# Mutating a minibinder against an Algiphilus glutaredoxin family protein

The target is a glutaredoxin family protein from Algiphilus.

Target sequence: MNGPCLLTRPGCDLCDEFHAEWHAAFPGIELPRLNVDRDPALRQRFGGTIPVLLDESDREVCRVCFDRLACEPLAVRMGRDS

Starting binder sequence: QSPIAIKAKAFYKNDPKFRALLKKYFPFYSDDTLRELFTSDSPSDTRIAVFLVKKVLAKEAAQ

The two are predicted to dock like this:
């Protein structure tokens, strides 16, 4: 399992923006970033539309644009486990 | 469909300069991915397409 994490690639401005919006919305809840190019399966499945947010079961929560309503239940669970 | 979404899809369909700008600013997205986002009826894809149009316009205004 890779999640919870944000699937990214170096030089992806939208990925940096999503990551910044997450930390602004959920201060203190760290969101790990994974480079999709380091895993051929992740690159094949997700690399065409990054960023992609995966939950703890590697299921897609949302992609490309930060969606606070979609993200909040995951952030709450991550805060409980930290 | 919202008026901004209708305009975004028409812009993609009818303006090759806009399609070139999408590839310039979002080089990680294939032509097939962009076409699907801008032709899909799904609310999720439509929301993404509108977001990308707004990003292109903002990047062009910053030139």
């Amino acid at each position: 399992m890779n999640g919870p994490c944000l699937l990214t690639r170096p030089g992806c401005d939208l990925c940096d923006e999503f990551h910044a919006e997450w930390h602004a919305a959920f201060p203190g809840i760290e969101l790990p970033r994974l480079n999709v190019d380091r895993d051929p399966a992740l690159r094949q499945r997700f690399g065409g539309t990054i960023p992609v947010l995966l939950d703890e079961s590697d299921r897609e929560v949302c992609r490309v644009c930060f969606d606070r309503l979609a993200c909040e239940p995951l952030a709450v669970r991550m805060g409980r486990d930290s | 469909q919202s008026p901004i979404a209708i305009k975004a899809k028409a812009f993609y369909k009818n303006d090759p300069k806009f399609r070139a700008l999408l590839k310039k600013y979002f080089p990680f997205y294939s032509d097939d991915t962009l076409r699907e986002l801008f032709t899909s009826d799904s609310p999720s894809d439509t929301r993404i397409a509108v977001f990308l149009v707004k990003k292109v316009l903002a990047k062009e205004a910053a030139q």

All structures and binding outcomes here are predicted, not measured.

## p.Ile48Val+p.Leu52Gln

Should p.Ile48Val+p.Leu52Gln go into affinity maturation?

No; it is predicted to undermine binding severely. In the starting binder, our first template, Ile48 on helix 4 rests against target Arg63 and Val64, while Leu52 grazes target Leu14 and Val64. The candidate cannot be placed reliably. Shortening one side chain and making the other polar may weaken a hydrophobic patch.

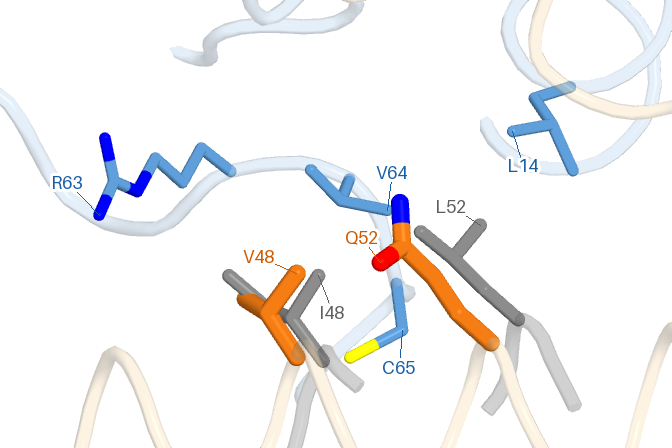
p.Ile48Val+p.Leu52Gln, with old side chains in gray, new ones in orange, and target Leu14, Arg63, Val64 and Cys65 in blue. Throughout, dashed lines are the polar contacts of just the one model drawn; the discussion ignores those that don't recur across predictions.

## p.Phe26Tyr+p.Phe28Lys+p.Ile48Gln+p.Leu52Val

Would dropping p.Phe26Tyr+p.Phe28Lys+p.Ile48Gln+p.Leu52Val mean missing a better binder?

No; predicted binding declines sharply, and no trustworthy complex emerges. The template's loop sets Phe26 against target Leu14, and Phe28 against target Arg9, Gly11 and Cys12. Because this loop and helix 4 change together, no single mutation can be blamed.

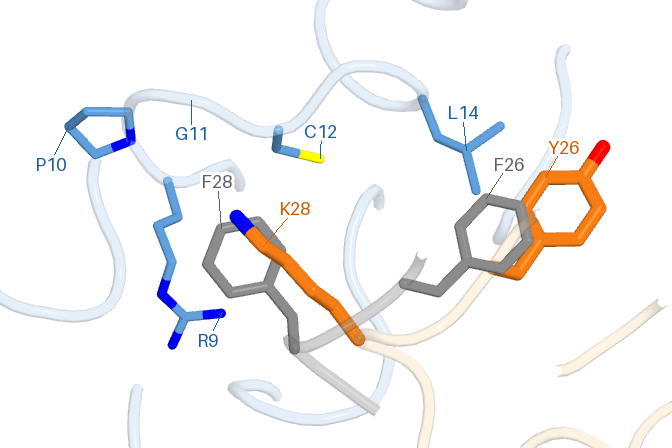
p.Phe28Lys+p.Phe26Tyr beside target Arg9, Gly11, Cys12 and Leu14.

## p.Tyr29Trp+p.Lys55Arg

What is p.Tyr29Trp+p.Lys55Arg likely to do to binding?

It is expected to diminish it. Binder Tyr29 lies against target Leu14, Gly48 and Thr49 and hydrogen-bonds to the target's Ile50 backbone. Trp29 meets target Thr49 and Val64 without that bond, and binder Phe28 loses its packing. Arg55 keeps Lys55's salt bridge to target Glu17 but not its Leu14 contact. The larger ring may unsettle the loop.

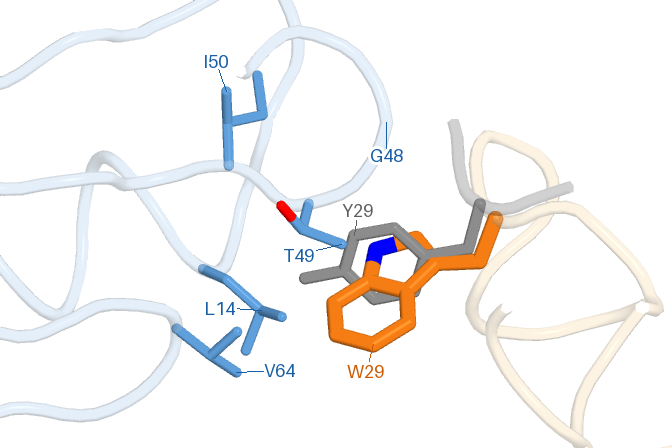
p.Tyr29Trp among target Leu14, Gly48, Thr49, Ile50 and Val64.

## p.Phe26Lys+p.Ile48Trp+p.Phe51Gly+p.Lys55Ile

Is the p.Phe26Lys+p.Ile48Trp+p.Phe51Gly+p.Lys55Ile candidate a better binder than the template?

No, it is predicted to be far poorer, with no dependable binding position. The template's Phe51 covers target Leu14, Val64 and Cys65. Glycine removes that ring while Lys26 brings a charge to another Leu14 contact, plausibly stripping away hydrophobic packing.

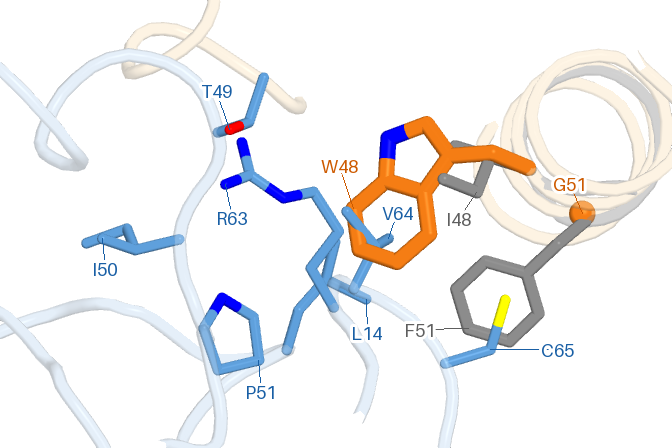
p.Ile48Trp+p.Phe51Gly laid onto the template's pose, near target Leu14, Arg63, Val64 and Cys65.

## p.Phe26Met+p.Arg47Tyr+p.Ile48Phe+p.Lys55His

Does p.Phe26Met+p.Arg47Tyr+p.Ile48Phe+p.Lys55His belong in the next round?

No; modelled binding is much weaker, and the candidate's placement is uncertain. In the template, Arg47 and Lys55 form salt bridges with target Asp67 and Glu17, respectively. Tyrosine and largely neutral histidine cannot replace those charges, which may contribute.

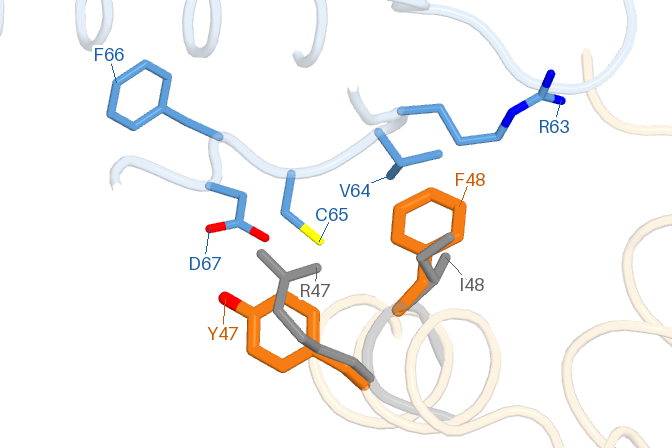
p.Ile48Phe+p.Arg47Tyr laid onto the template's pose, along target Arg63 through Asp67.

## p.Leu37Ile+p.Val53Tyr

Would leaving p.Leu37Ile+p.Val53Tyr off the panel mean missing a better binder?

Yes; it is predicted to bind better and becomes the template. Neither original residue touches the target steadily. Ile37, on helix 3, now brushes target Arg63, Tyr53 makes no lasting contact, and binder Tyr29 gains packing against target Ile50. These small shifts do not clearly explain the gain.

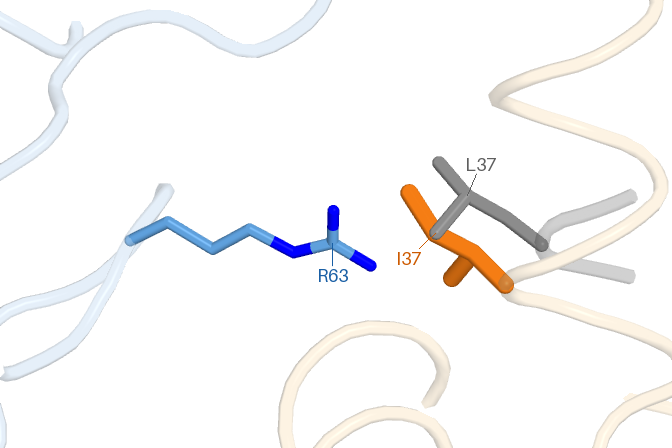
p.Leu37Ile next to target Arg63.

## p.Phe51Tyr

How is p.Phe51Tyr likely to affect binding?

It is predicted to weaken it. The ring still covers target Leu14, Val64 and Cys65 and adds a hydrogen bond to target Glu17, but binder Tyr29 loses its packing against target Ile50. The new bond may not repay the cost of taking a hydroxyl out of water.

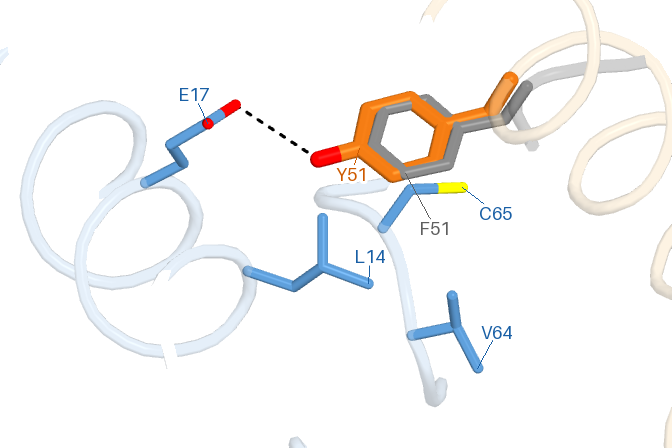
p.Phe51Tyr with target Leu14, Glu17, Val64 and Cys65.

## p.Tyr29His+p.Ile37Gln+p.Asp45Tyr+p.Ile48Trp

Does p.Tyr29His+p.Ile37Gln+p.Asp45Tyr+p.Ile48Trp outperform the template?

No, its computed binding is far poorer. His29 keeps the hydrogen bond to target Ile50 but loses packing against target Leu14, Gly48 and Ile50. Replacing binder Asp45 removes a salt bridge to target Arg63, and binder Arg47 loses its hydrogen bond to target Phe66 and its packing against Asp67. Trp48 still meets target Arg63 and Val64, and binder Ser30 gains a backbone hydrogen bond to target Gly48, apparently without compensating.

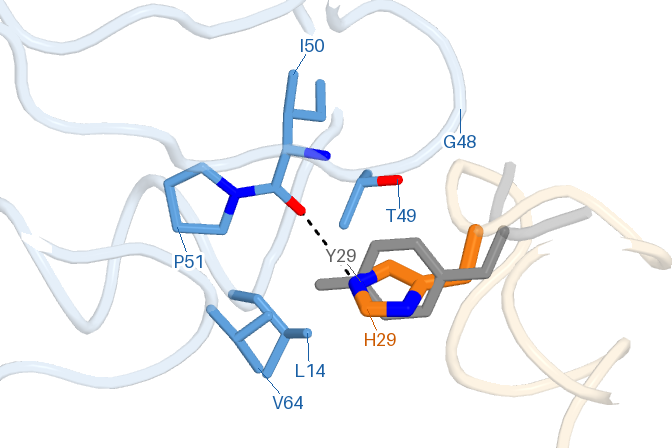
p.Tyr29His among target Leu14, Gly48, Thr49, Ile50 and Val64.

## p.Ile37Tyr+p.Ile48Gln

Should p.Ile37Tyr+p.Ile48Gln be carried forward?

No; it is expected to damage binding badly and yields no reliable complex. Polar glutamine may be a poor substitute for binder Ile48 against target Arg63 and Val64, although this pair does not isolate it.

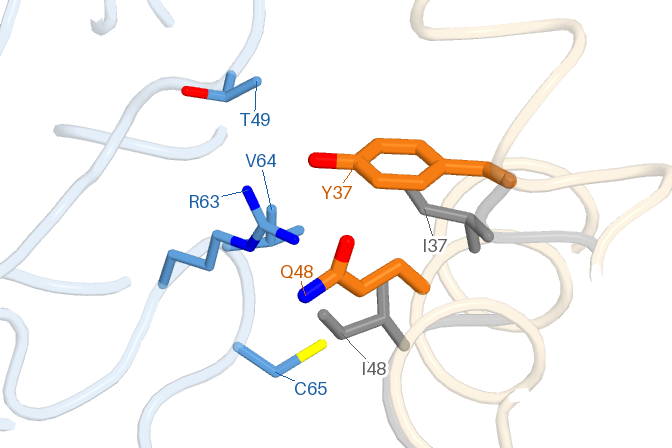
p.Ile48Gln+p.Ile37Tyr near target Thr49, Arg63, Val64 and Cys65.

## p.Phe28Arg

If p.Phe28Arg is dropped, is a better binder lost?

Yes; predicted binding improves, so this becomes the template. Phe28, which by now lies against target Cys12 and Ile50, gives way to an arginine that only skims target Gly48. Binder Tyr29 also loses packing against target Ile50. The contacts do not explain the gain; phenylalanine may simply suit this loop position poorly.

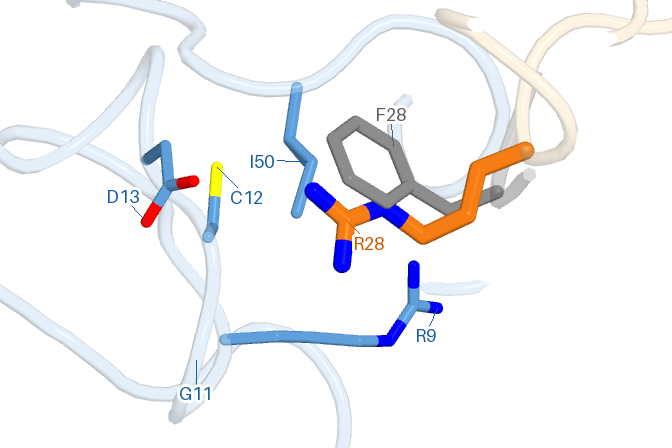
p.Phe28Arg beside target Arg9, Cys12, Asp13 and Ile50.

## p.Phe26Ile

What effect is p.Phe26Ile likely to have?

It is expected to reduce binding. Ile26 fails to hold Phe26's contact with target Leu14. Binder Tyr29 also leaves that leucine, though binder Lys55 now meets it. A shorter, branched side chain probably lacks the ring's reach.

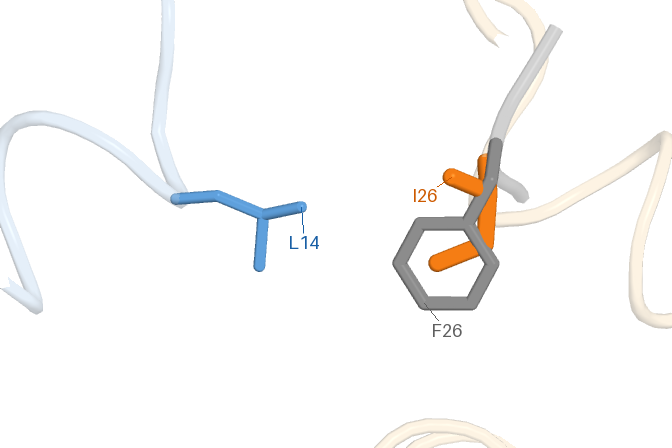
p.Phe26Ile with target Leu14.

## p.Phe11Ala+p.Phe26Trp+p.Arg28Leu+p.Ile37Tyr

Is the p.Phe11Ala+p.Phe26Trp+p.Arg28Leu+p.Ile37Tyr version better than the template?

Yes, it is the better predicted binder, and all four mutations enter the template. Trp26 holds target Leu14, Leu28 settles against target Ile50, and Tyr37 covers target Arg63 and Val64. Position 11, on helix 1, makes no steady contact before or after. Broader nonpolar packing may outweigh the loss of binder Asp45's salt bridge to target Arg63 and binder Tyr29's contact with target Val64.

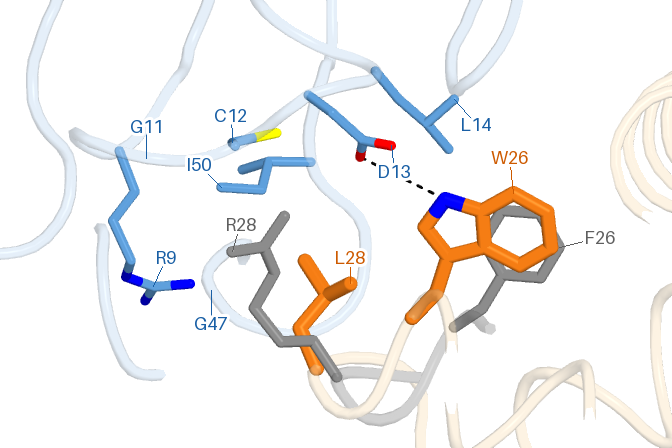
p.Arg28Leu+p.Phe26Trp near target Arg9, Cys12, Leu14 and Ile50.

## p.Tyr12Phe+p.Trp26Phe+p.Leu28Ala+p.Thr46Val

Should p.Tyr12Phe+p.Trp26Phe+p.Leu28Ala+p.Thr46Val enter affinity maturation?

No; it lowers predicted binding. Phe26 still meets target Leu14, but Ala28 gives up target Ile50 and only brushes Gly48. Binder positions 12 and 46 have no lasting target contact, so the smaller loop residues are the likelier cause.

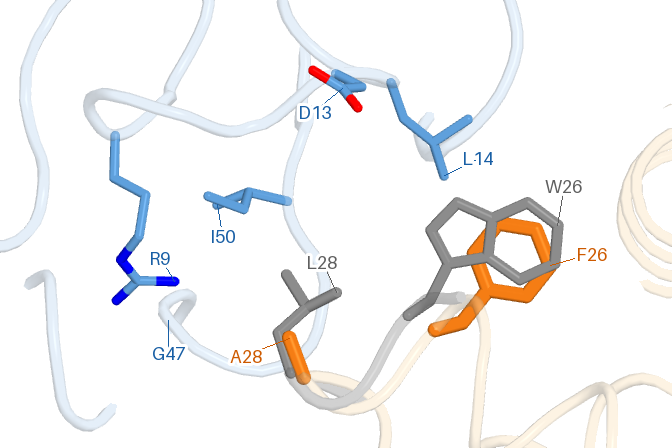
p.Leu28Ala+p.Trp26Phe near target Arg9, Leu14 and Ile50.

## p.Trp26Phe+p.Leu28Phe

Would setting aside p.Trp26Phe+p.Leu28Phe mean overlooking a better binder?

No; modelled binding falls steeply. Phe26 stays on target Leu14, but position 28 trades target Ile50 for Arg9 and Cys12. Binder Tyr37 loses target Val64, while binder Arg47 gains target Cys65. Together with p.Phe28Arg, this suggests that phenylalanine at 28 is unfavorable despite its contacts.

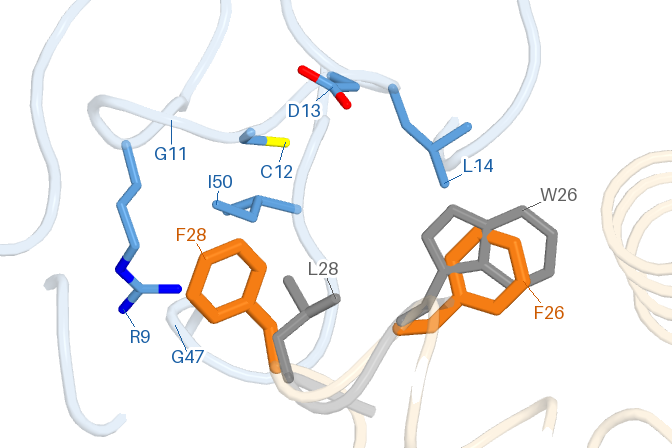
p.Leu28Phe+p.Trp26Phe beside target Arg9, Cys12, Leu14 and Ile50.

## p.Trp26Lys+p.Ile48Arg+p.Leu52Val+p.Lys55Tyr

What is p.Trp26Lys+p.Ile48Arg+p.Leu52Val+p.Lys55Tyr likely to do?

It is predicted to diminish binding greatly, leaving no credible bound arrangement. Positive charges replace the groups that cover target Leu14, Arg63 and Val64, and Tyr55 cannot form a salt bridge with target Glu17. Repulsion between binder Arg48 and target Arg63 may add to the cost.

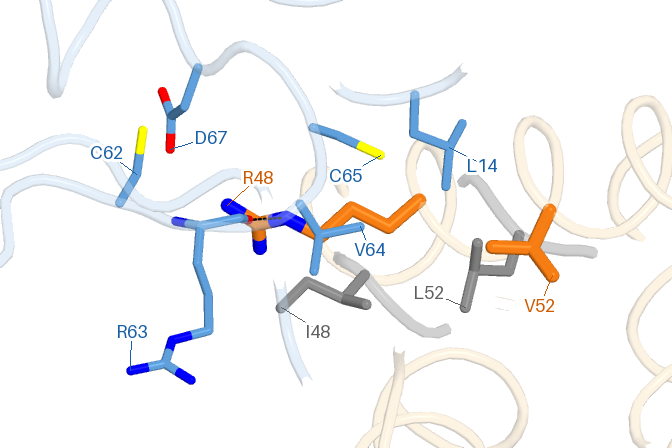
p.Ile48Arg+p.Leu52Val near target Leu14, Arg63, Val64 and Asp67.

## p.Leu28Val+p.Tyr29Phe+p.Thr33Ile+p.Lys55Phe

Does p.Leu28Val+p.Tyr29Phe+p.Thr33Ile+p.Lys55Phe make a better binder than the template?

No, it is predicted to be much poorer, and its placement is unresolved. The template's Thr33 only grazes target Gly48 and Thr49. Shortening binder Leu28, removing Tyr29's hydroxyl and losing the charge facing target Glu17 could each matter more.

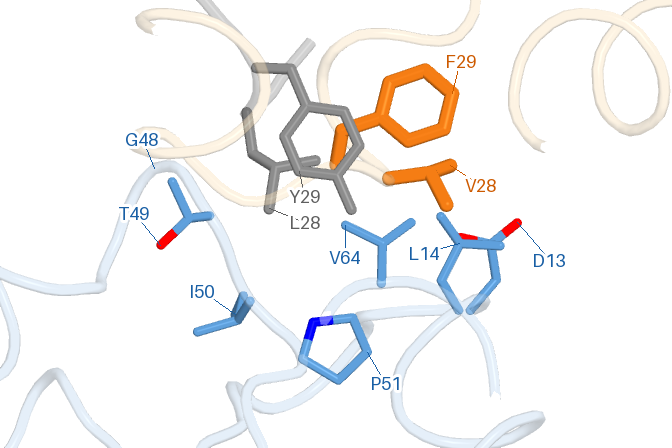
p.Tyr29Phe+p.Leu28Val laid onto the template's pose, near target Leu14, Gly48, Thr49 and Ile50.

## p.Leu28Asn+p.Tyr29Thr+p.Tyr37Trp+p.Phe51Val

Should p.Leu28Asn+p.Tyr29Thr+p.Tyr37Trp+p.Phe51Val go into affinity maturation?

No; computed binding suffers heavily. Asn28 leaves target Ile50, Thr29 offers only a hydrogen bond to the target's Gly48 backbone, and Val51 retains only target Cys65. Trp37 meets target Thr49 and Val64, but both it and binder Ile48 lose target Arg63. The smaller side chains probably leave too much hydrophobic surface uncovered.

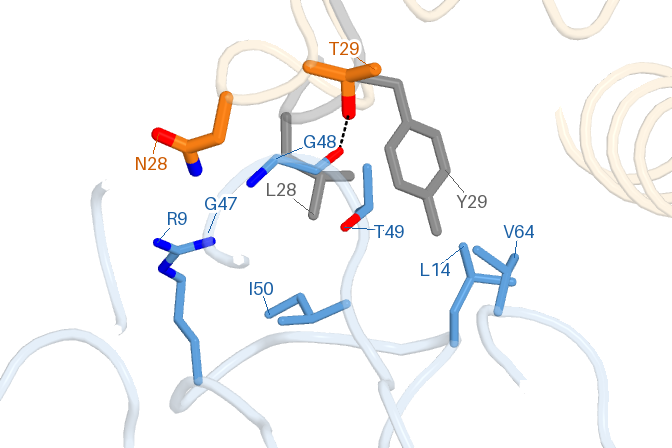
p.Tyr29Thr+p.Leu28Asn among target Arg9, Leu14, Gly48, Thr49 and Ile50.

## What this target wants

The best design is the p.Phe11Ala+p.Phe26Trp+p.Arg28Leu+p.Ile37Tyr candidate, which also inherits Tyr53. It is predicted to bind far better than the start, with a confidently modelled interface.

Its sequence: QSPIAIKAKAAYKNDPKFRALLKKYWPLYSDDTLREYFTSDSPSDTRIAVFLYKKVLAKEAAQ

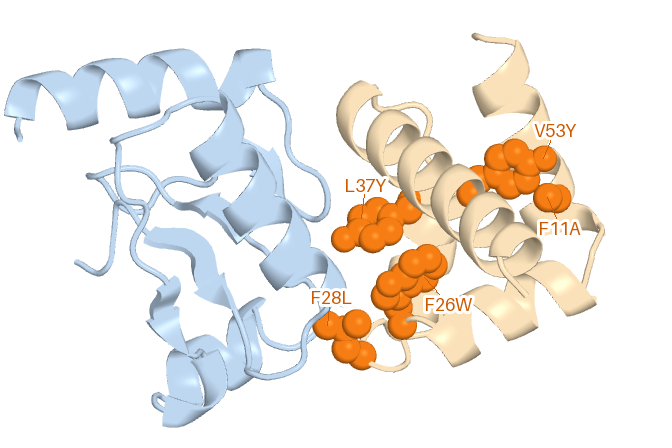
The final complex, with the target pale blue, the binder pale orange and side chains that differ from the start as orange spheres.

In the binder's loop, the predictions favor an aromatic residue at 26 against target Leu14, leucine at 28 against target Ile50, and Tyr29 hydrogen-bonding to that isoleucine's backbone. On the helices, they favor Tyr37 and Ile48 over target Arg63 and Val64, and Phe51 across target Leu14, Val64 and Cys65. Positive side chains at binder positions 47 and 55 pair with target Asp67 and Glu17.

Single mutations argue against isoleucine at 26, phenylalanine at 28 and tyrosine at 51. The predictions also disfavor replacing Ile48, shrinking Tyr29 or Phe51, and removing the charges at 47 and 55, although that evidence comes only from combined mutations.